Engineer: The target is a CZB domain-containing protein from Acidithiobacillus: MRTSTEGFSSLFQQILTQLDRLRFDIDASIDAFAQGEIPPEILLTIAKADDVRWVSQVLEAVAGNDLRFQSDEWADHCACRLGKWMDGPGQEKFGKLPEFVALAEVHPEVHQTGKAVIAAFHSGDSSAVSAGVERLRQLSVLVQEKLDALRGSILSTERVEDSDPVLLTKA

The starting binder is a nanobody: QVQLQESGGGLVQPGGSLRLSCAASGTTSDLFFLGWYRQAPGKERELVASIFVTDFTIYAESVEGRFTISRDNVKNTLYLQMNSLKPEDTAMYYCRDITSGSWGQGTQVTVSS

The two are predicted to dock like this:
Amino acid sequence: MRTSTEGFSSLFQQILTQLDRLRFDIDASIDAFAQGEIPPEILLTIAKADDVRWVSQVLEAVAGNDLRFQSDEWADHCACRLGKWMDGPGQEKFGKLPEFVALAEVHPEVHQTGKAVIAAFHSGDSSAVSAGVERLRQLSVLVQEKLDALRGSILSTERVEDSDPVLLTKA
Amino acid sequence: QVQLQESGGGLVQPGGSLRLSCAASGTTSDLFFLGWYRQAPGKERELVASIFVTDFTIYAESVEGRFTISRDNVKNTLYLQMNSLKPEDTAMYYCRDITSGSWGQGTQVTVSS
Repeated sequence: MRTSTEGFSSLFQQILTQLDRLRFDIDASIDAFAQGEIPPEILLTIAKADDVRWVSQVLEAVAGNDLRFQSDEWADHCACRLGKWMDGPGQEKFGKLPEFVALAEVHPEVHQTGKAVIAAFHSGDSSAVSAGVERLRQLSVLVQEKLDALRGSILSTERVEDSDPVLLTKA
Repeated sequence: QVQLQESGGGLVQPGGSLRLSCAASGTTSDLFFLGWYRQAPGKERELVASIFVTDFTIYAESVEGRFTISRDNVKNTLYLQMNSLKPEDTAMYYCRDITSGSWGQGTQVTVSS
């Protein structure tokens, strides 16, 4: 019979493994739906959650809170998902919107700053880690604001230009 | 790889000013997180100021209000304006591309009467 501490630790690790598997399955489903023309406003909502999670993972890694899940694949997919959309379909359809341009100026810095924070952490440069973490938190807020602004701009544009008879009970 | 070269160090009296420059060459398209470090005799190297590609800046408490970091993205040059210099600012000053880990060779700043 395990002690309550050992049983709790084992149960906690099982829960973390299940959560990591679920995150992987959700990502695979989202990627499949993206090939089926996910509406951009939904994709941007998902991208906002991806940004929050990726930033949290960097912060946890440098704080020494290694959760030991398959986050490497998830984190890479999150970063690639928004970036791929911005370099492809998003640029093609929305690239002239001021909100798209503003997002494109900030989004690469999130990834660049996170990488620099991790590099500074591995070199033992705690002051660079602190500086990078401060910037990363600010960038996360900026990216979320830019994603919200772009989503709003897209919704306004699509309401005027693209009526969906199924969704709008068109006149 | 990026190469970094500092200049502008020298001897200055307390209360004086100096402006350090750090010219970047080579692979400069990815200068996203830059900093000035200093190492005083017998002490560990410390980050005194840092700047991000969007010009957000962070300073060590010991230099805040006296030092100003800036960058010129056209010239790929990082600057440190040092005002109200004190003897305790005496150190070898290094610029660094924190993302790549690349260091410059350093420039000496000496503050004495």

Where does it sit?

Analyst: On a mostly helical surface from the target's Glu109 to Gln138, where small residues such as Ala116, Ala128 and Gly132 lie among charged ones, including Asp125 in a loop. Every structure and binding effect here is inferred by computation, not observed. Numbering is sequential along each chain, with no antibody scheme. Substitutions are always in the nanobody, and the residues they contact are the target's.

Engineer: The first round takes phenylalanine 33 to leucine, phenylalanine 52 to tryptophan and threonine 99 to leucine. What happens?

Analyst: In CDR1, position 33 rests on Ala116, Ala131 and Gly132. In CDR2, 52 covers Gly132 and Arg135, and in CDR3, 99 meets Ala116. Predicted binding is reduced. No reliable pose emerges, so the cause stays open.

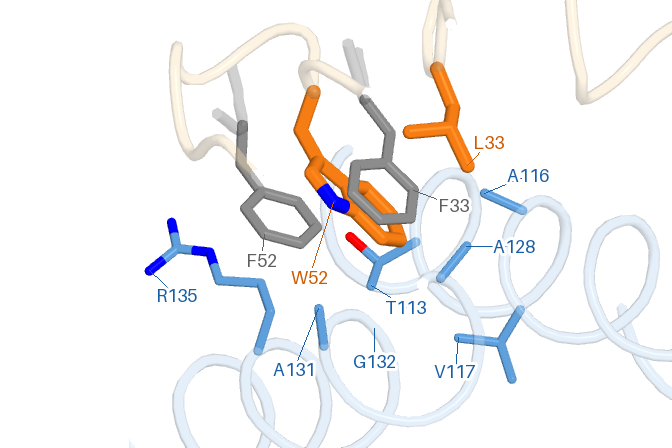
Phenylalanine 52 to tryptophan and phenylalanine 33 to leucine near Ala116, Gly132 and Arg135, with old side chains gray, new ones orange and target residues blue. These views use one predicted model apiece and draw its polar contacts as dashes; some don't hold up in repeat predictions, and the text doesn't count them.

Engineer: What about phenylalanine 56 to leucine with threonine 99 to valine?

Analyst: The CDR2 ring lies against Arg135 and Gln138, the threonine against Ala116. This variant is predicted to bind worse, and its placement is uncertain. Leucine may cover those long side chains less well than a flat ring.

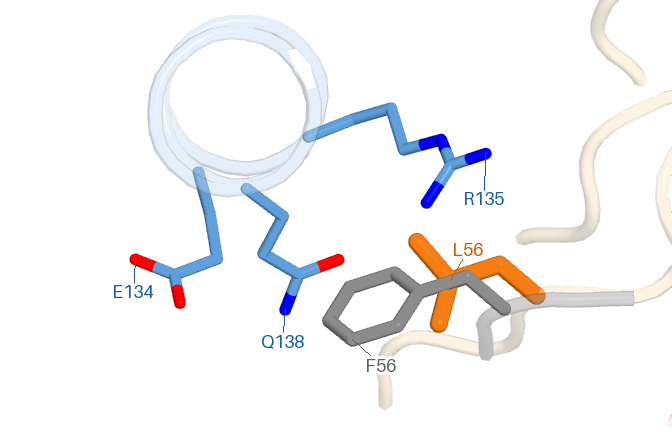
Phenylalanine 56 to leucine beside Glu134, Arg135 and Gln138.

Engineer: And threonine 99 to valine with glycine 101 to asparagine?

Analyst: The threonine touches Ala116, while the CDR3 glycine has no lasting contact. Predicted binding is improved, making this the parent sequence. Valine still meets Ala116, the asparagine makes no steady contact, and the nanobody's Val53 leaves Glu109. Replacing a hydroxyl with a methyl plausibly suits an alanine neighbor, though either substitution could be responsible.

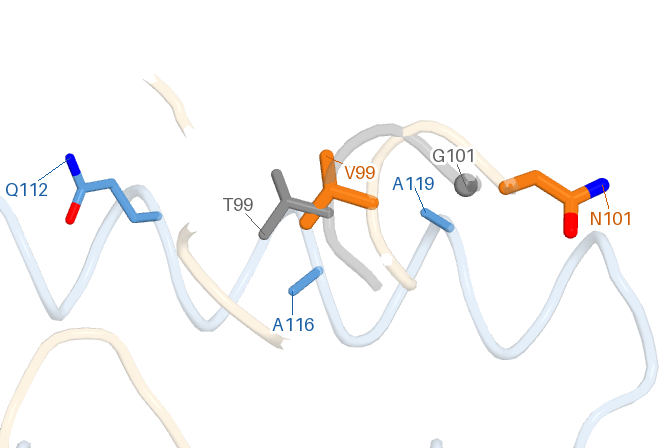
Threonine 99 to valine and glycine 101 to asparagine, with Gln112, Ala116 and Ala119.

Engineer: Next come phenylalanine 56 to tyrosine, arginine 96 to glutamine and isoleucine 98 to leucine.

Analyst: The ring contacts Arg135 and Gln138. In CDR3, the arginine forms a salt bridge with Asp125 and a hydrogen bond with Ser123, and the isoleucine touches Ala128. Predicted binding is sharply reduced, with no dependable pose. Neutral glutamine cannot form that salt bridge, which makes it a likely suspect.

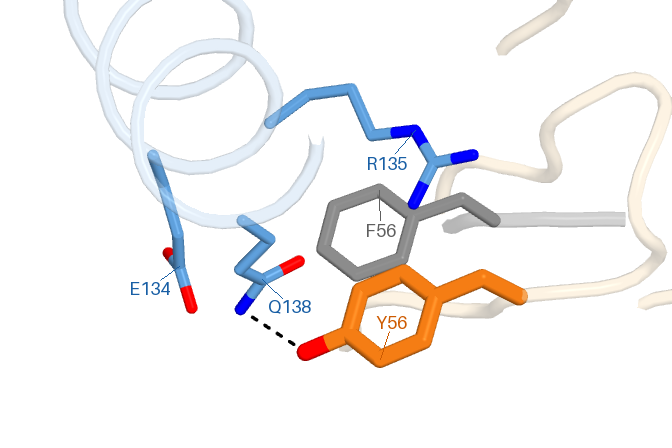
Phenylalanine 56 to tyrosine beside Glu134, Arg135 and Gln138.

Engineer: How about serine 50 to alanine and threonine 54 to serine, both in CDR2?

Analyst: The serine grazes Ala131. The threonine sits against Glu109 and hydrogen-bonds to it and Arg135. The pair is predicted to bind better and joins the parent sequence. The alanine has no steady contact, and the new serine keeps both bonds. The nanobody's Phe33 gains Ala128 and its Val53 regains Glu109, so smaller side chains may let the loops settle.

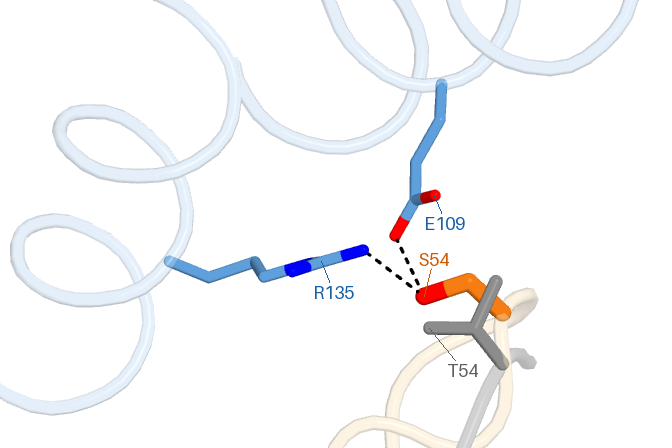
Threonine 54 to serine with Glu109 and Arg135.

Engineer: Then phenylalanine 52 to serine and phenylalanine 56 to glutamate?

Analyst: The first ring covers Ala131, Gly132 and Arg135, the second Arg135 and Gln138. The variant is predicted to bind far worse and cannot be placed confidently. It probably loses much packing surface, and glutamate may also be repelled by the target's Glu134.

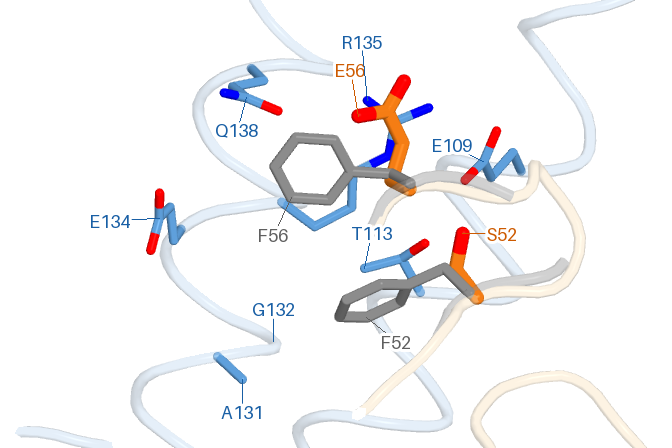
Phenylalanine 52 to serine and phenylalanine 56 to glutamate, overlaid on the earlier pose near Gly132, Glu134 and Arg135.

Engineer: What does phenylalanine 33 to tyrosine do with isoleucine 58 to serine?

Analyst: The ring touches Ala116, Ala128 and Gly132, and the CDR2 isoleucine touches Ala131 and Glu134. Predicted binding is improved, and both substitutions carry forward. Tyrosine keeps the ring's alanine contacts and hydrogen-bonds to the backbone of Ala128 and Gly132. Small target side chains leave backbone accessible, which probably suits a hydroxyl. The serine only brushes its neighbors, while the nanobody's Phe56 gains Glu134.

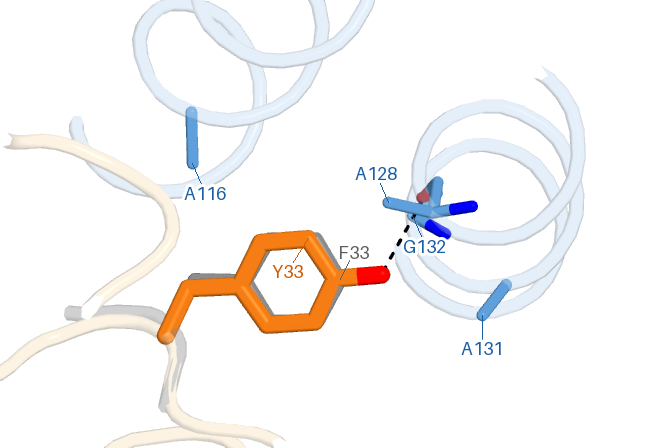
Phenylalanine 33 to tyrosine among Ala116, Ala128, Ala131 and Gly132.

Engineer: Now phenylalanine 52 to tryptophan, phenylalanine 56 to glutamate and asparagine 101 to phenylalanine.

Analyst: The two rings span Ala131, Gly132, Glu134, Arg135 and Gln138, and the asparagine skims Ser123. Predicted binding is greatly reduced, leaving no trustworthy pose. Tryptophan may crowd position 52, and glutamate again puts negative charge near Glu134.

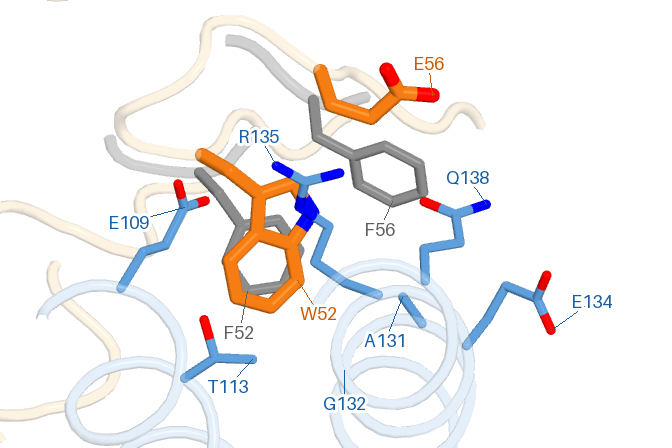
Phenylalanine 52 to tryptophan and phenylalanine 56 to glutamate near Gly132, Glu134 and Arg135.

Engineer: And tyrosine 33 to glycine with isoleucine 98 to arginine?

Analyst: The tyrosine supplies its alanine contacts and backbone bonds, and the isoleucine lies on Ala120 and Ala128. This design is predicted to bind much worse, with its position unresolved. Glycine presumably leaves a hollow, while arginine brings charge to a nonpolar patch.

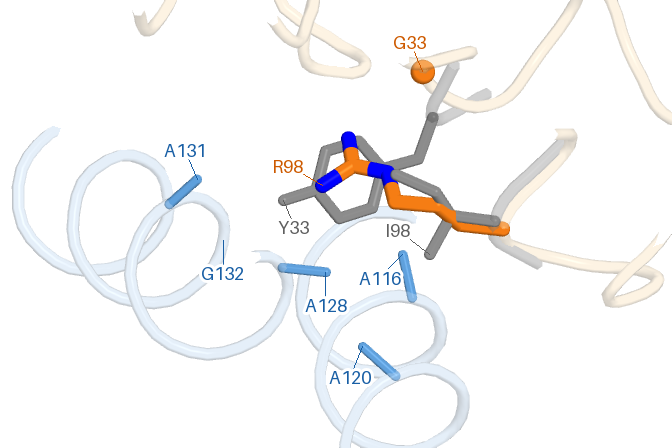
Isoleucine 98 to arginine and tyrosine 33 to glycine, overlaid on the earlier pose near Ala116, Ala120 and Ala128.

Engineer: What of threonine 28 to isoleucine, valine 53 to serine and serine 58 to threonine?

Analyst: Position 28, in CDR1, has no regular partner. The valine grazes Gln112, and the serine grazes Ala131 and Glu134. Predicted binding is essentially unchanged, so the parent sequence stays. Position 53 gains a hydrogen bond to Gln112, 58 brushes only Ala131, 28 stays clear, and the nanobody's Phe56 loses Glu134. Small gains and losses may cancel.

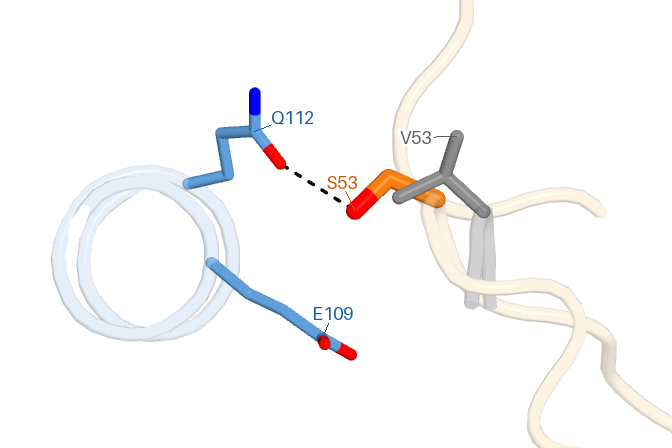
Valine 53 to serine with Glu109 and Gln112.

Engineer: Suppose valine 53 to serine comes with alanine 50 to serine?

Analyst: The valine is only just in reach of Gln112, and the alanine has no steady contact. Again predicted binding is about unchanged, and neither is kept. Position 53 now holds no contact, 50 skims Ala131, and the nanobody's Tyr33 loses its Gly132 bond. That bond alone seems not to be decisive.

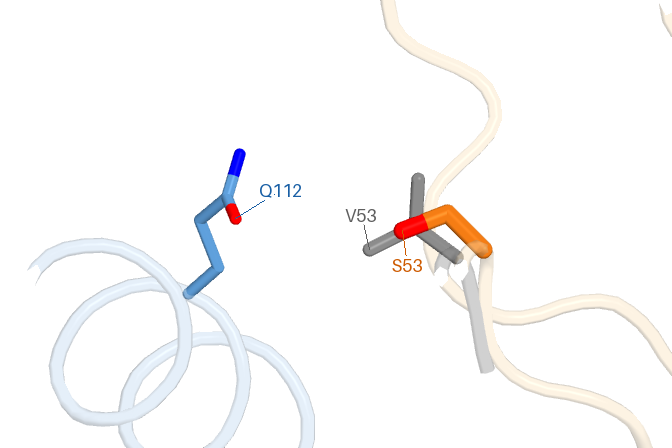
Valine 53 to serine near Gln112.

Engineer: Next, phenylalanine 56 to glutamine and serine 58 to asparagine.

Analyst: The ring spans Glu134, Arg135 and Gln138, while the serine lightly meets Ala131 and Glu134. The pair is predicted to bind worse. Asparagine settles against Ala131, but glutamine retains only Arg135, suggesting that a narrow side chain covers too little there.

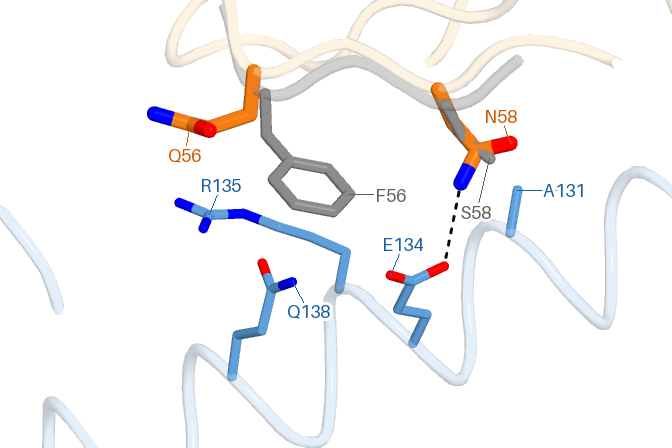
Phenylalanine 56 to glutamine and serine 58 to asparagine, with Ala131, Glu134, Arg135 and Gln138.

Engineer: How do phenylalanine 32 to isoleucine, tyrosine 33 to aspartate and isoleucine 98 to tyrosine fare?

Analyst: The CDR1 phenylalanine leans on Gln112, the tyrosine on Ala116, Ala128 and the Gly132 backbone, and the isoleucine on Ala120 and Ala128. Predicted binding is heavily reduced, and no convincing pose remains. Burying aspartate among alanines is probably costly, and tyrosine may be too large at 98.

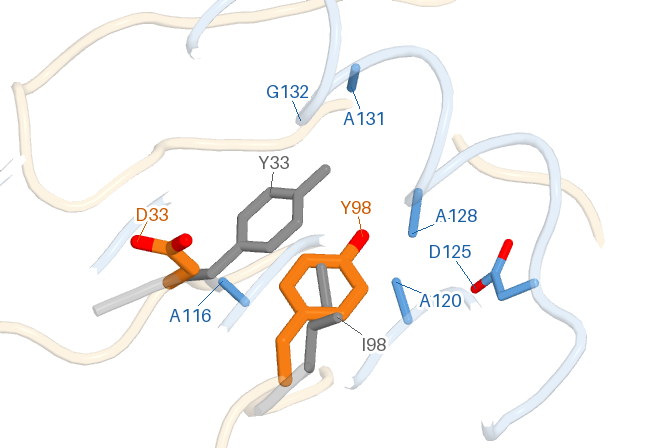
Tyrosine 33 to aspartate and isoleucine 98 to tyrosine, overlaid on the earlier pose near Ala116, Ala120 and Ala128.

Engineer: And tyrosine 33 to isoleucine, phenylalanine 52 to tyrosine and serine 58 to isoleucine?

Analyst: The rings cover the small residues from Ala116 to Gly132, plus Arg135, and the serine brushes Ala131 and Glu134. The variant is predicted to bind far worse, without a settled pose. Position 58 held isoleucine earlier, so suspicion falls mainly on the lost ring at 33 or the added hydroxyl at 52.

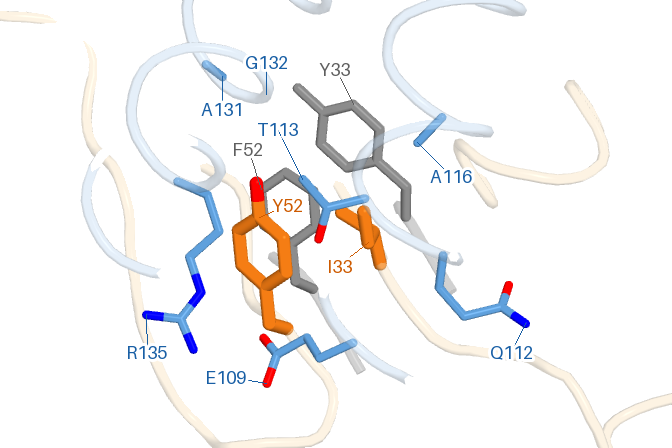
Phenylalanine 52 to tyrosine and tyrosine 33 to isoleucine near Thr113, Ala116, Gly132 and Arg135.

Engineer: What about threonine 28 to isoleucine, aspartate 55 to glycine and phenylalanine 56 to tryptophan?

Analyst: Only the ring has steady contacts, with Glu134, Arg135 and Gln138. Predicted binding is improved, giving a new parent sequence. Tryptophan keeps those partners and hydrogen-bonds to Gln138, and the nanobody's Phe32 gains Glu109, Thr113 and Ala116. The broad ring with its NH is a plausible cause, but the other substitutions, still without contacts, could reshape the loops.

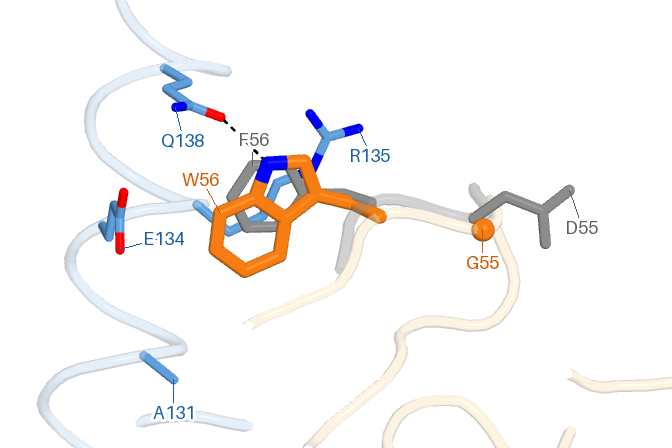
Phenylalanine 56 to tryptophan and aspartate 55 to glycine near Glu134, Arg135 and Gln138.

Engineer: Then tryptophan 56 to leucine with valine 99 to glutamate?

Analyst: The tryptophan holds Glu134, Arg135 and Gln138, and the valine touches Ala116. Predicted binding is strongly reduced. Leucine keeps only Arg135, and glutamate lies against Lys115 and Ala116 without a salt bridge. Other contacts shift, with the nanobody's Phe32 and Phe52 both losing Thr113. Lost coverage and a poorly paired charge may both contribute.

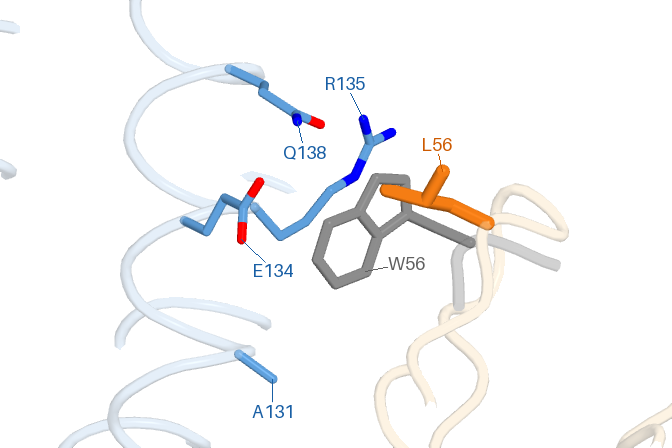
Tryptophan 56 to leucine with Ala131, Glu134, Arg135 and Gln138.

Engineer: And arginine 96 to tyrosine with asparagine 101 to glutamine?

Analyst: The arginine pairs with Asp125 and bonds to Ser123, which the asparagine just reaches. This one is predicted to bind much worse and has no reliable pose. As with glutamine at 96, losing the positive charge is the likely explanation.

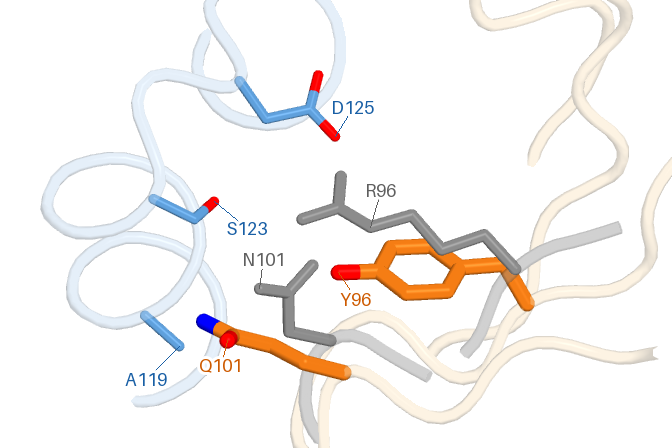
Arginine 96 to tyrosine and asparagine 101 to glutamine, with Ala119, Ser123 and Asp125.

Engineer: Which design comes out best?

Analyst: The parent sequence from the round that introduces tryptophan 56. It has a confidently modelled interface and is predicted to bind far better than the start: QVQLQESGGGLVQPGGSLRLSCAASGTISDLFYLGWYRQAPGKERELVAAIFVSGWTSYAESVEGRFTISRDNVKNTLYLQMNSLKPEDTAMYYCRDIVSNSWGQGTQVTVSS

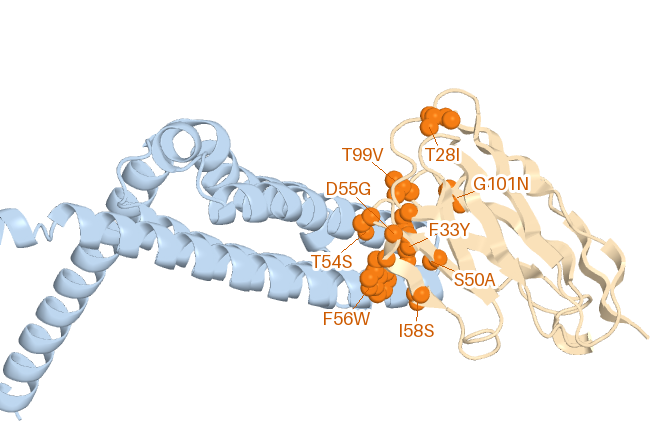
The final complex, with the target pale blue, the nanobody pale orange and side chains that differ from the start as orange spheres.

Engineer: So what does this target want from a binder?

Analyst: Substitutions always come in groups, so individual roles are inferred. The predictions favor aromatic rings across the helical surface: the nanobody's Phe32 by Gln112, Tyr33 reaching the backbone among small residues, Phe52 over Gly132, and Trp56 across Glu134, Arg135 and Gln138. They favor its Arg96 opposite Asp125, a small hydroxyl at 54 for Glu109, and compact nonpolar Ile98 and Val99 against alanines. Its framework Tyr37 and Leu47, never varied, also contact Asp125 and Ala128 respectively.

Positions 28, 50, 53 and 58 appear more tolerant. The predictions disfavor losing the ring at 33 or 56, replacing phenylalanine at 52, neutralizing 96, and placing charges against the target's alanines.